# Side-chain choices in a nanobody against a cytidyltransferase-like domain

The starting design was a 122-residue nanobody (VHH) that sat against its target, a cytidyltransferase-like domain-containing protein, mainly through CDR3.

Target sequence: MAKKFLGTVILPGMFDPVTTGHMNSLKYLSERSDKVYAVIMTLKSEEQNRWIPSETMKRLIEAAIADEKLDNVSVYIESEGWLAHSIETLGADGVARSFHPTINIEKEVELIQSVIELGIPLHLIPSHLELRSSHIRWLSEEQLMDEFKEQVPASVYRYIQENIG

Starting binder: EVQLVESGGGVVQPGGSLRLSCAASGFPVGGYVMYWYRQAAGIERELIASINIKGITTYVDSVKGRFTISRDNSENTMYLQMNSLRAEDTGLYYCARQPDDELIWLRDYLYWGQGTLVTVSS

This is the structural model for those sequences.
Amino acid sequence: MAKKFLGTVILPGMFDPVTTGHMNSLKYLSERSDKVYAVIMTLKSEEQNRWIPSETMKRLIEAAIADEKLDNVSVYIESEGWLAHSIETLGADGVARSFHPTINIEKEVELIQSVIELGIPLHLIPSHLELRSSHIRWLSEEQLMDEFKEQVPASVYRYIQENIG
Amino acid sequence: EVQLVESGGGVVQPGGSLRLSCAASGFPVGGYVMYWYRQAAGIERELIASINIKGITTYVDSVKGRFTISRDNSENTMYLQMNSLRAEDTGLYYCARQPDDELIWLRDYLYWGQGTLVTVSS
Repeated sequence: MAKKFLGTVILPGMFDPVTTGHMNSLKYLSERSDKVYAVIMTLKSEEQNRWIPSETMKRLIEAAIADEKLDNVSVYIESEGWLAHSIETLGADGVARSFHPTINIEKEVELIQSVIELGIPLHLIPSHLELRSSHIRWLSEEQLMDEFKEQVPASVYRYIQENIG
Repeated sequence: EVQLVESGGGVVQPGGSLRLSCAASGFPVGGYVMYWYRQAAGIERELIASINIKGITTYVDSVKGRFTISRDNSENTMYLQMNSLRAEDTGLYYCARQPDDELIWLRDYLYWGQGTLVTVSS
């Protein structure tokens, strides 16, 4: 069977929480890849600083994947905290990154250079992010739950409503 | 544009106090985990205090009970109150913000200020 253009691709991020923007990126990659991993990047020493624990977020993303019927998308937790480990462990052919409209260009250049040094393709995909995860966390802290309801999967919104907000 | 500007460093006698400020722009301090690091001569930068978005604080043992991290969301500023200062507290103090969620996969991508010098001398 012919390999899809992107092969095995990973989409790394904090996913704290996952957003509808992230899910749109996973869907985009799913249609063009043999396999996609949403890679939750964390460190064991920083797990207590997560807004939603990584194992909980994994389950919530898996529910969203099932709702969207993305049969070739899985979730992996990277607890060693570096991309090279995920690439090797998952047999990734490339790394995907979506552009955010309000990016810091200096940090983007540093990121691109770091991936070039790993010697693996970087796939830049377009994104129309309405809200970032950090903004969602901030809105929840301000008790503005309705402001982000449509910006996260239903599983995530319910979790936040029942356990945080 | 994300910017962090530290101030409040200076020369102080042992047992004295200083209050450091970290003025932030381009993001709300209450929406991110924020950190204070310090760097003494000949030593790598060390994390000394953090405050997460829920307001939960952590401290390294050497400063616990003497230093207090806090933030004022209306002024978009984080603080480090340093009491009972010792000679070993001398160093360059940096505030830092957790990486953007999309940049977390690259280690050492914290946003940093320029640092403010604290000298504790007898």

Numbering is sequential along each chain rather than by an antibody scheme. Binder residues Leu103 to Leu106 lay against a largely nonpolar target surface including Pro12, Met14, Met41 and Leu111, while acidic CDR3 residues paired with target arginines. CDR1 reached target Glu46, Asn49, Ser134 and Trp138, and CDR2 met Arg137.

All structures and outcomes here came from computation, not measurement. Each design was compared with the baseline, meaning the best design up to that point.

## 1. D101N

Binder Asp101 formed a salt bridge with target Arg137, hydrogen-bonded to Ser133 and paired backbones with Met14. If D101N was made, the binder was predicted to bind worse, so aspartate stayed.

The variant could not be placed reliably. Asparagine is similar in size but neutral, which points to the lost charge as a likely cause.

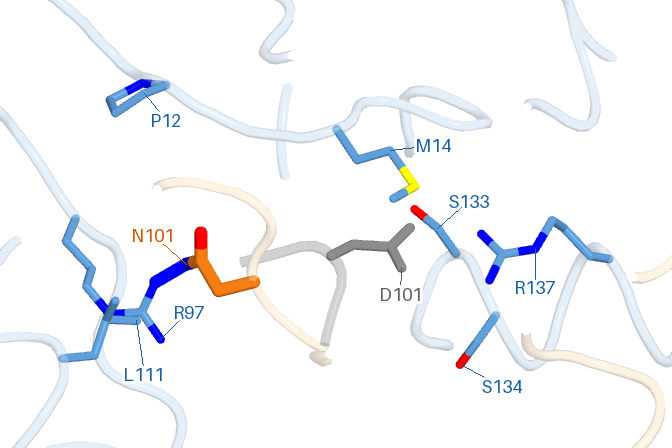
D101N, with the old side chain gray, the new one orange, and target residues including Met14, Ser133 and Arg137 blue. Only one of the repeated predictions is pictured each time, with dashes for its possible hydrogen bonds; the text goes by what most predictions agree on, which may be fewer bonds.

## 2. I104V

Binder Ile104 rested against target Gly13, Met14 and Met41. I104V was expected to improve binding, and it entered the baseline.

Valine kept Gly13 and Met14, while binder Lys54 gained a hydrogen bond to the backbone of target Trp51. Trimming one carbon may have let the nanobody seat more comfortably.

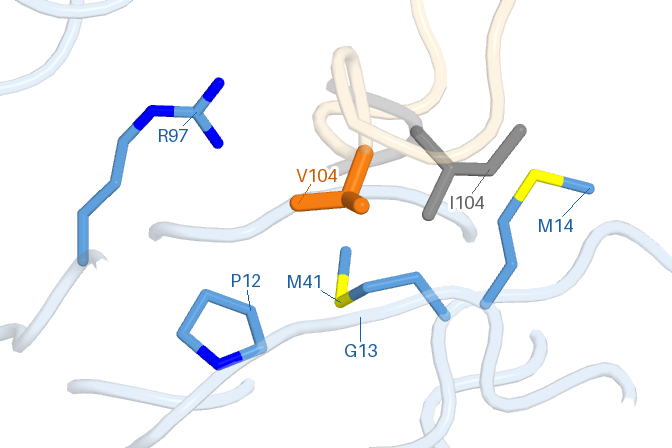
I104V beside target Gly13, Met14 and Met41.

## 3. Y32R

Binder Tyr32 lay against target Ser134. There was reason to expect that Y32R made binding weaker, and it was dropped.

No dependable pose emerged. Plausibly, a flexible cation near target Arg137 was a poor replacement for an aromatic ring.

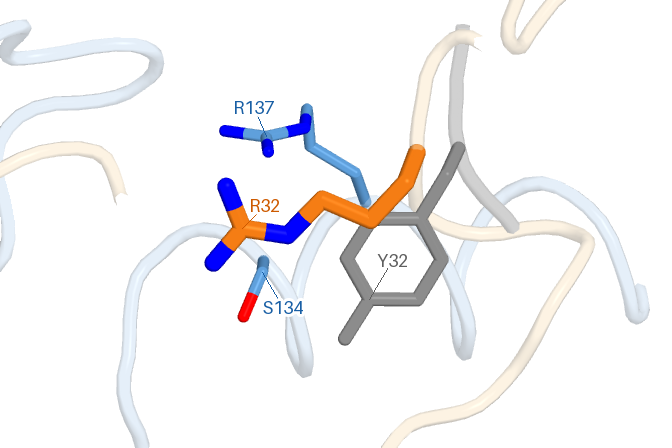
Y32R near target Ser134 and Arg137.

## 4. I53P

Consider I53P, in CDR2, where isoleucine contacted target Trp51, Arg137 and Glu141. Relative to the baseline, predicted affinity was raised, and the substitution was kept.

Proline retained clear contact only with Arg137. Its compact ring restricts the backbone, so the benefit may have come from loop shape or reduced crowding.

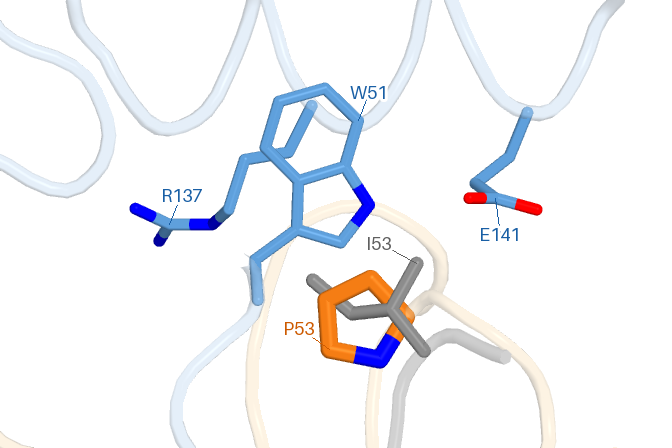
I53P with target Trp51, Arg137 and Glu141.

## 5. G31D

Binder Gly31 hydrogen-bonded through its backbone to target Arg137. With G31D, the binder was predicted to bind far worse, and glycine remained.

The variant's placement was uncertain. A nearby arginine might seem to invite aspartate, but this position probably needed glycine's small size or backbone freedom.

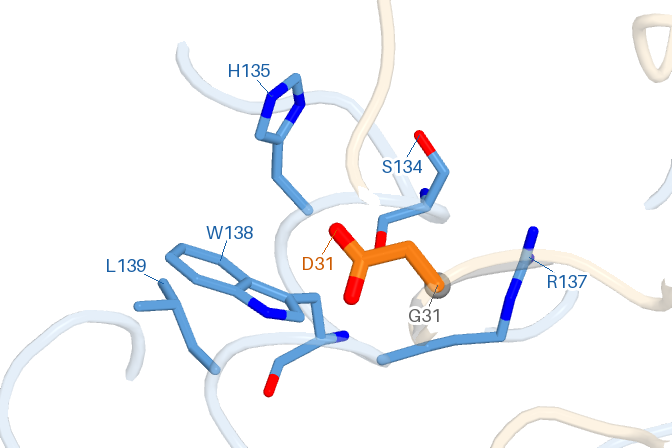
G31D laid onto the earlier design's pose, near target Ser134, Arg137 and Trp138.

## 6. L103Y

Binder Leu103 leaned on target Lys107 and Leu111. L103Y was expected to improve binding and was carried forward.

Tyrosine kept those contacts, added packing and a hydrogen bond with target Glu108, and bonded to the backbone of Asn104. Elsewhere, binder Asn52 gained a hydrogen bond to the backbone of target Asn49, while binder Trp105 left target Arg97. A ring tipped with a hydroxyl apparently suited this greasy patch with its polar rim.

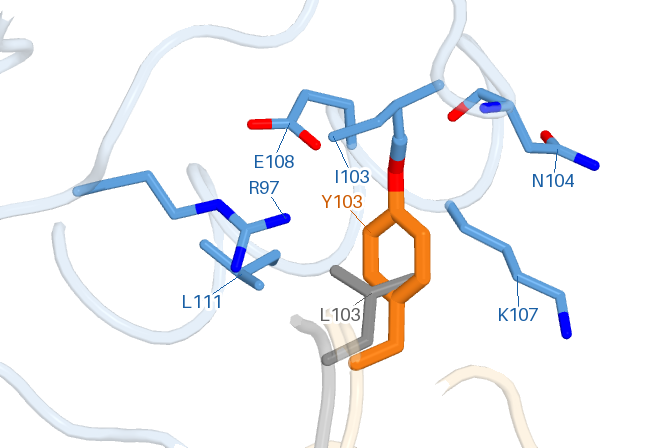
L103Y among target Asn104, Lys107, Glu108 and Leu111.

## 7. V33S

Binder Val33 nestled against target Asn49. There was reason to expect much weaker binding from V33S, so the baseline stood.

Serine hydrogen-bonded to the Asn49 backbone, but binder Asn52 lost its own bond there, and binder Tyr35 lost its packing against target Glu46. Valine's nonpolar bulk likely supported these neighboring interactions.

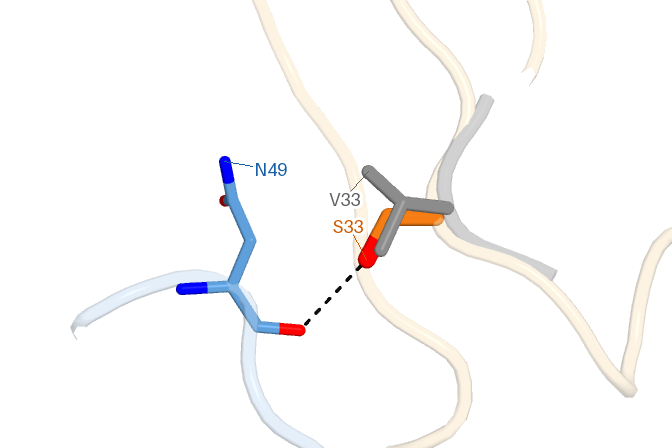
V33S next to target Asn49.

## 8. K54R

Consider K54R, where the binder's lysine touched target Trp51 and Ile164 and hydrogen-bonded to the Trp51 backbone. Computed affinity rose, making this design the baseline.

Arginine touched the same residues without the hydrogen bond. Its flat guanidinium group may pack well against tryptophan, but the contacts alone did not explain the gain.

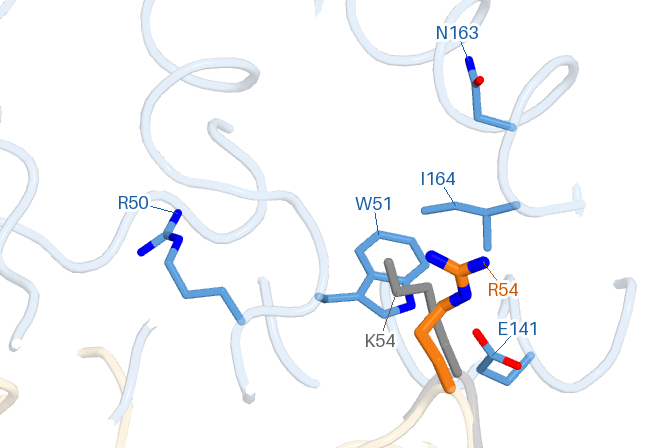
K54R with target Trp51 and Ile164.

## 9. P53R

Binder Pro53 now only grazed target Trp51, Arg137 and Glu141. If P53R was made, modelled binding became far worse, so proline was retained.

Arginine met Trp51 and formed a salt bridge with Glu141, but brought its positive charge close to Arg137. In CDR1, Pro28 came away from target Trp138, and Gly31 and Tyr32 lost their hydrogen bonds. Repulsion and bulk probably outweighed the new ion pair.

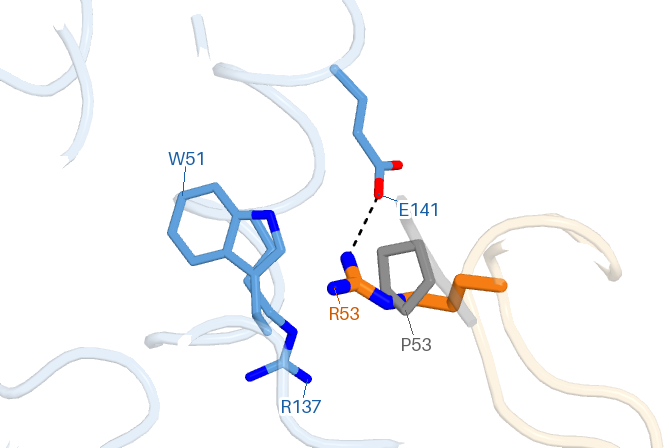
P53R among target Trp51, Arg137 and Glu141.

## 10. P28I

Binder Pro28 sat against target Trp138. P28I was expected to leave binding about as it was, and it was not adopted.

Isoleucine made the same contact, suggesting that either nonpolar side chain could cover the tryptophan.

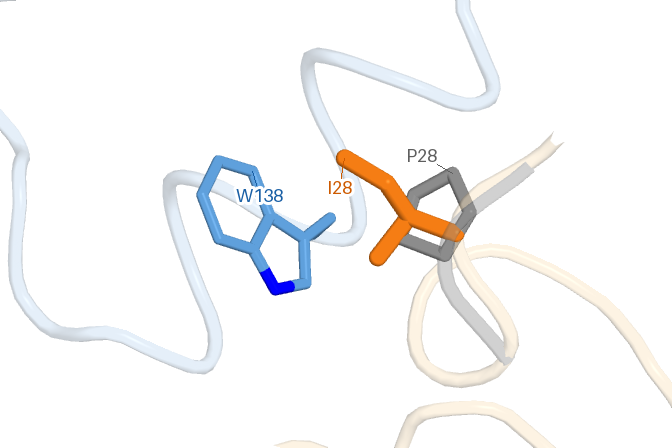
P28I beside target Trp138.

## 11. D101L

Binder Asp101 touched target Met14 and still paired with Arg137. There was reason to expect that D101L made binding far weaker, and it was set aside.

Leucine contacted target Met14 and Glu46 in a shifted pose. The salt bridge disappeared, as did hydrogen bonds from binder Tyr32 to target Ser134 and binder Tyr35 to target Glu46, although CDR1 found other contacts. Together with D101N, this suggested that negative charge here anchored the binder.

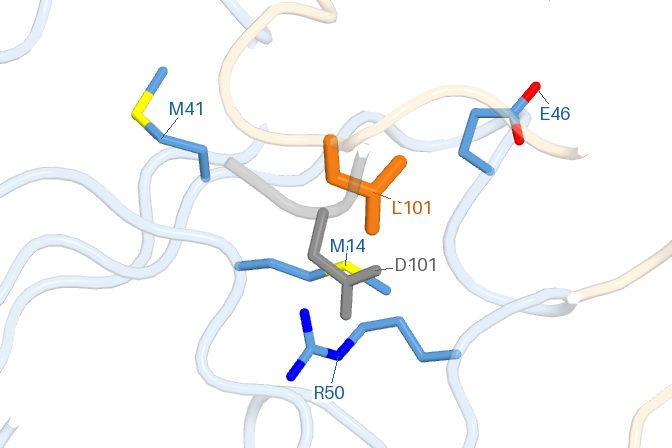
D101L near target Met14 and Glu46, with the old binder laid onto the new pose.

## 12. D100L

Consider D100L, at a binder aspartate that formed a salt bridge with target Lys107. Predicted affinity fell sharply, and the baseline was unchanged.

Leucine merely brushed target Arg132. A new hydrogen bond between binder Asn73 and target Glu142 seemingly could not make up for the missing charge pair.

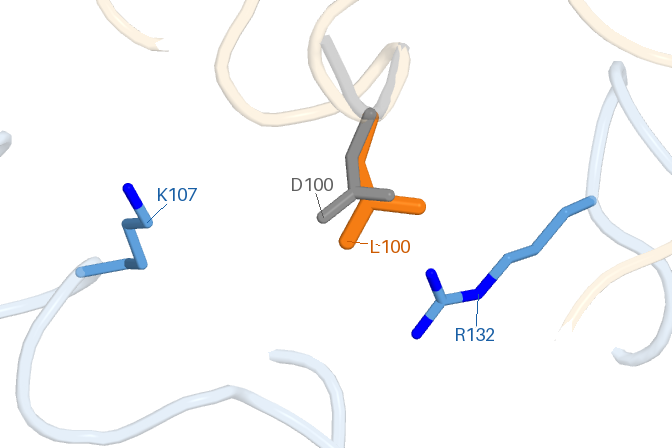
D100L with target Lys107 and Arg132.

## 13. G31D

This substitution was now made in a baseline carrying Tyr103 and Arg54, where the Gly31 backbone still bonded to target Arg137. With G31D, the binder was again predicted to bind far worse, and glycine stayed.

Aspartate found no lasting partner. Binder Pro28 and Tyr32 lost target Trp138 and Ser134, respectively, although binder Asn52 and Trp105 gained contacts. A side chain here probably displaced CDR1.

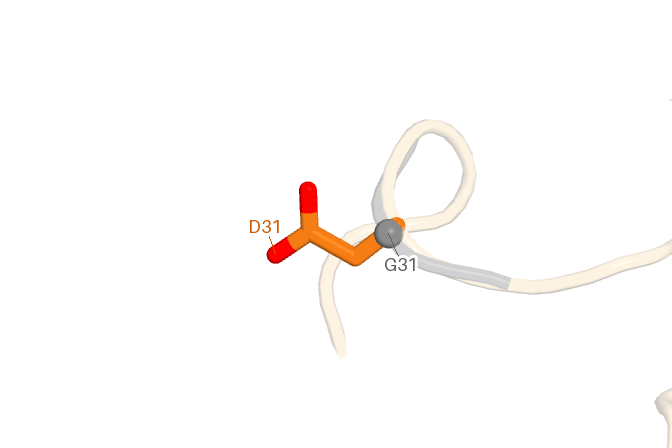
G31D, with the old binder laid onto the new pose.

## 14. Q98L

Binder Gln98 made only glancing contact with target Met14 and Arg137. Q98L was expected to weaken binding greatly and was not kept.

Leucine settled against Met14, but binder Asp100 lost its salt bridge to target Lys107. Glutamine may have helped hold CDR3 in shape despite its light contact with the target.

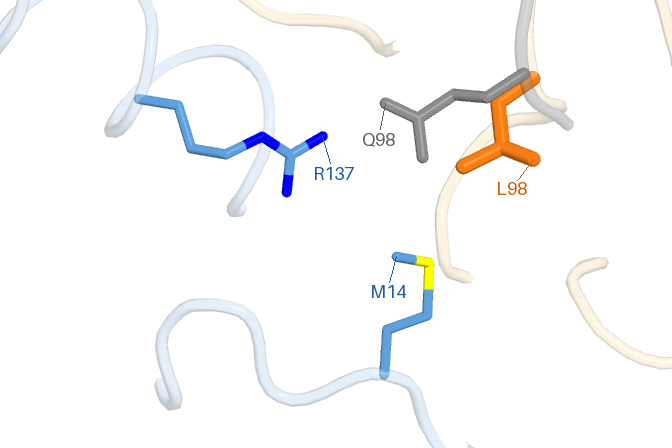
Q98L near target Met14 and Arg137.

## 15. Y109W

Binder Tyr109 lay along target Lys107. There was reason to expect that Y109W made binding neither appreciably stronger nor weaker, so tyrosine remained.

Tryptophan kept Lys107 and added packing and a hydrogen bond with target Glu110. Why these brought no clear benefit was not evident from the contacts.

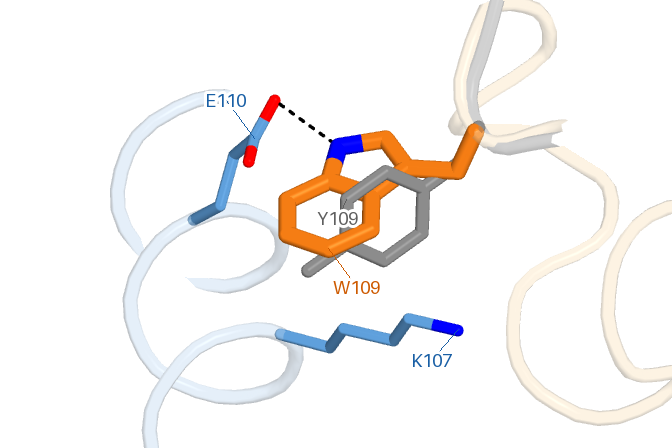
Y109W beside target Lys107 and Glu110.

## 16. Y35L

Consider Y35L, where the binder's tyrosine both touched and hydrogen-bonded to target Glu46. Predicted affinity was lowered relative to the baseline, and the substitution was discarded.

Leucine had no consistent target contact, presumably because it lacked tyrosine's reach and hydroxyl.

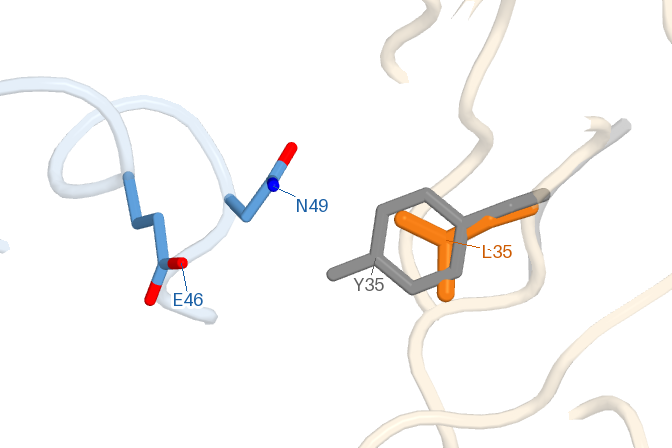
Y35L with target Glu46 and Asn49.

## The best design and what this target wants

The best design was design 8, which combined I104V, I53P, L103Y and K54R. It was predicted to bind far better than the start, with a confidently modelled interface.

Final binder: EVQLVESGGGVVQPGGSLRLSCAASGFPVGGYVMYWYRQAAGIERELIASINPRGITTYVDSVKGRFTISRDNSENTMYLQMNSLRAEDTGLYYCARQPDDEYVWLRDYLYWGQGTLVTVSS

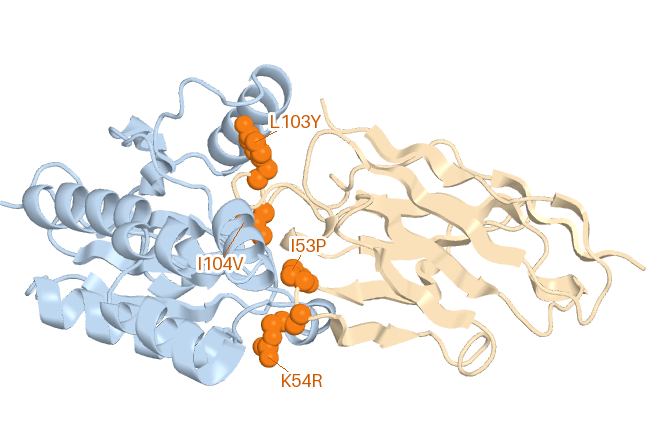
The whole final complex, with the target pale blue, the binder pale orange, and side chains that differ from the start as orange spheres.

The predictions favored a CDR3 with an acidic stretch followed by a hydrophobic one. Binder Asp100, Asp101 and Glu102 paired with target Lys107, Arg137 and Arg132, respectively. Tyrosine at 103 combined packing with hydrogen bonds, and valine suited 104 better than isoleucine. Binder Trp105 and Leu106 covered the area around target Leu111, though they, like Glu102, were never varied.

Elsewhere on the binder, the predictions favored glycine at 31, tyrosines at 32 and 35, valine at 33, compact proline at 53, arginine at 54 and glutamine at 98. Position 28 tolerated another nonpolar residue, and 109 a larger aromatic. The changes to avoid were neutralizing Asp100 or Asp101, bringing positive charge close to target Arg137, and gaining a local contact at the expense of those made by neighboring residues.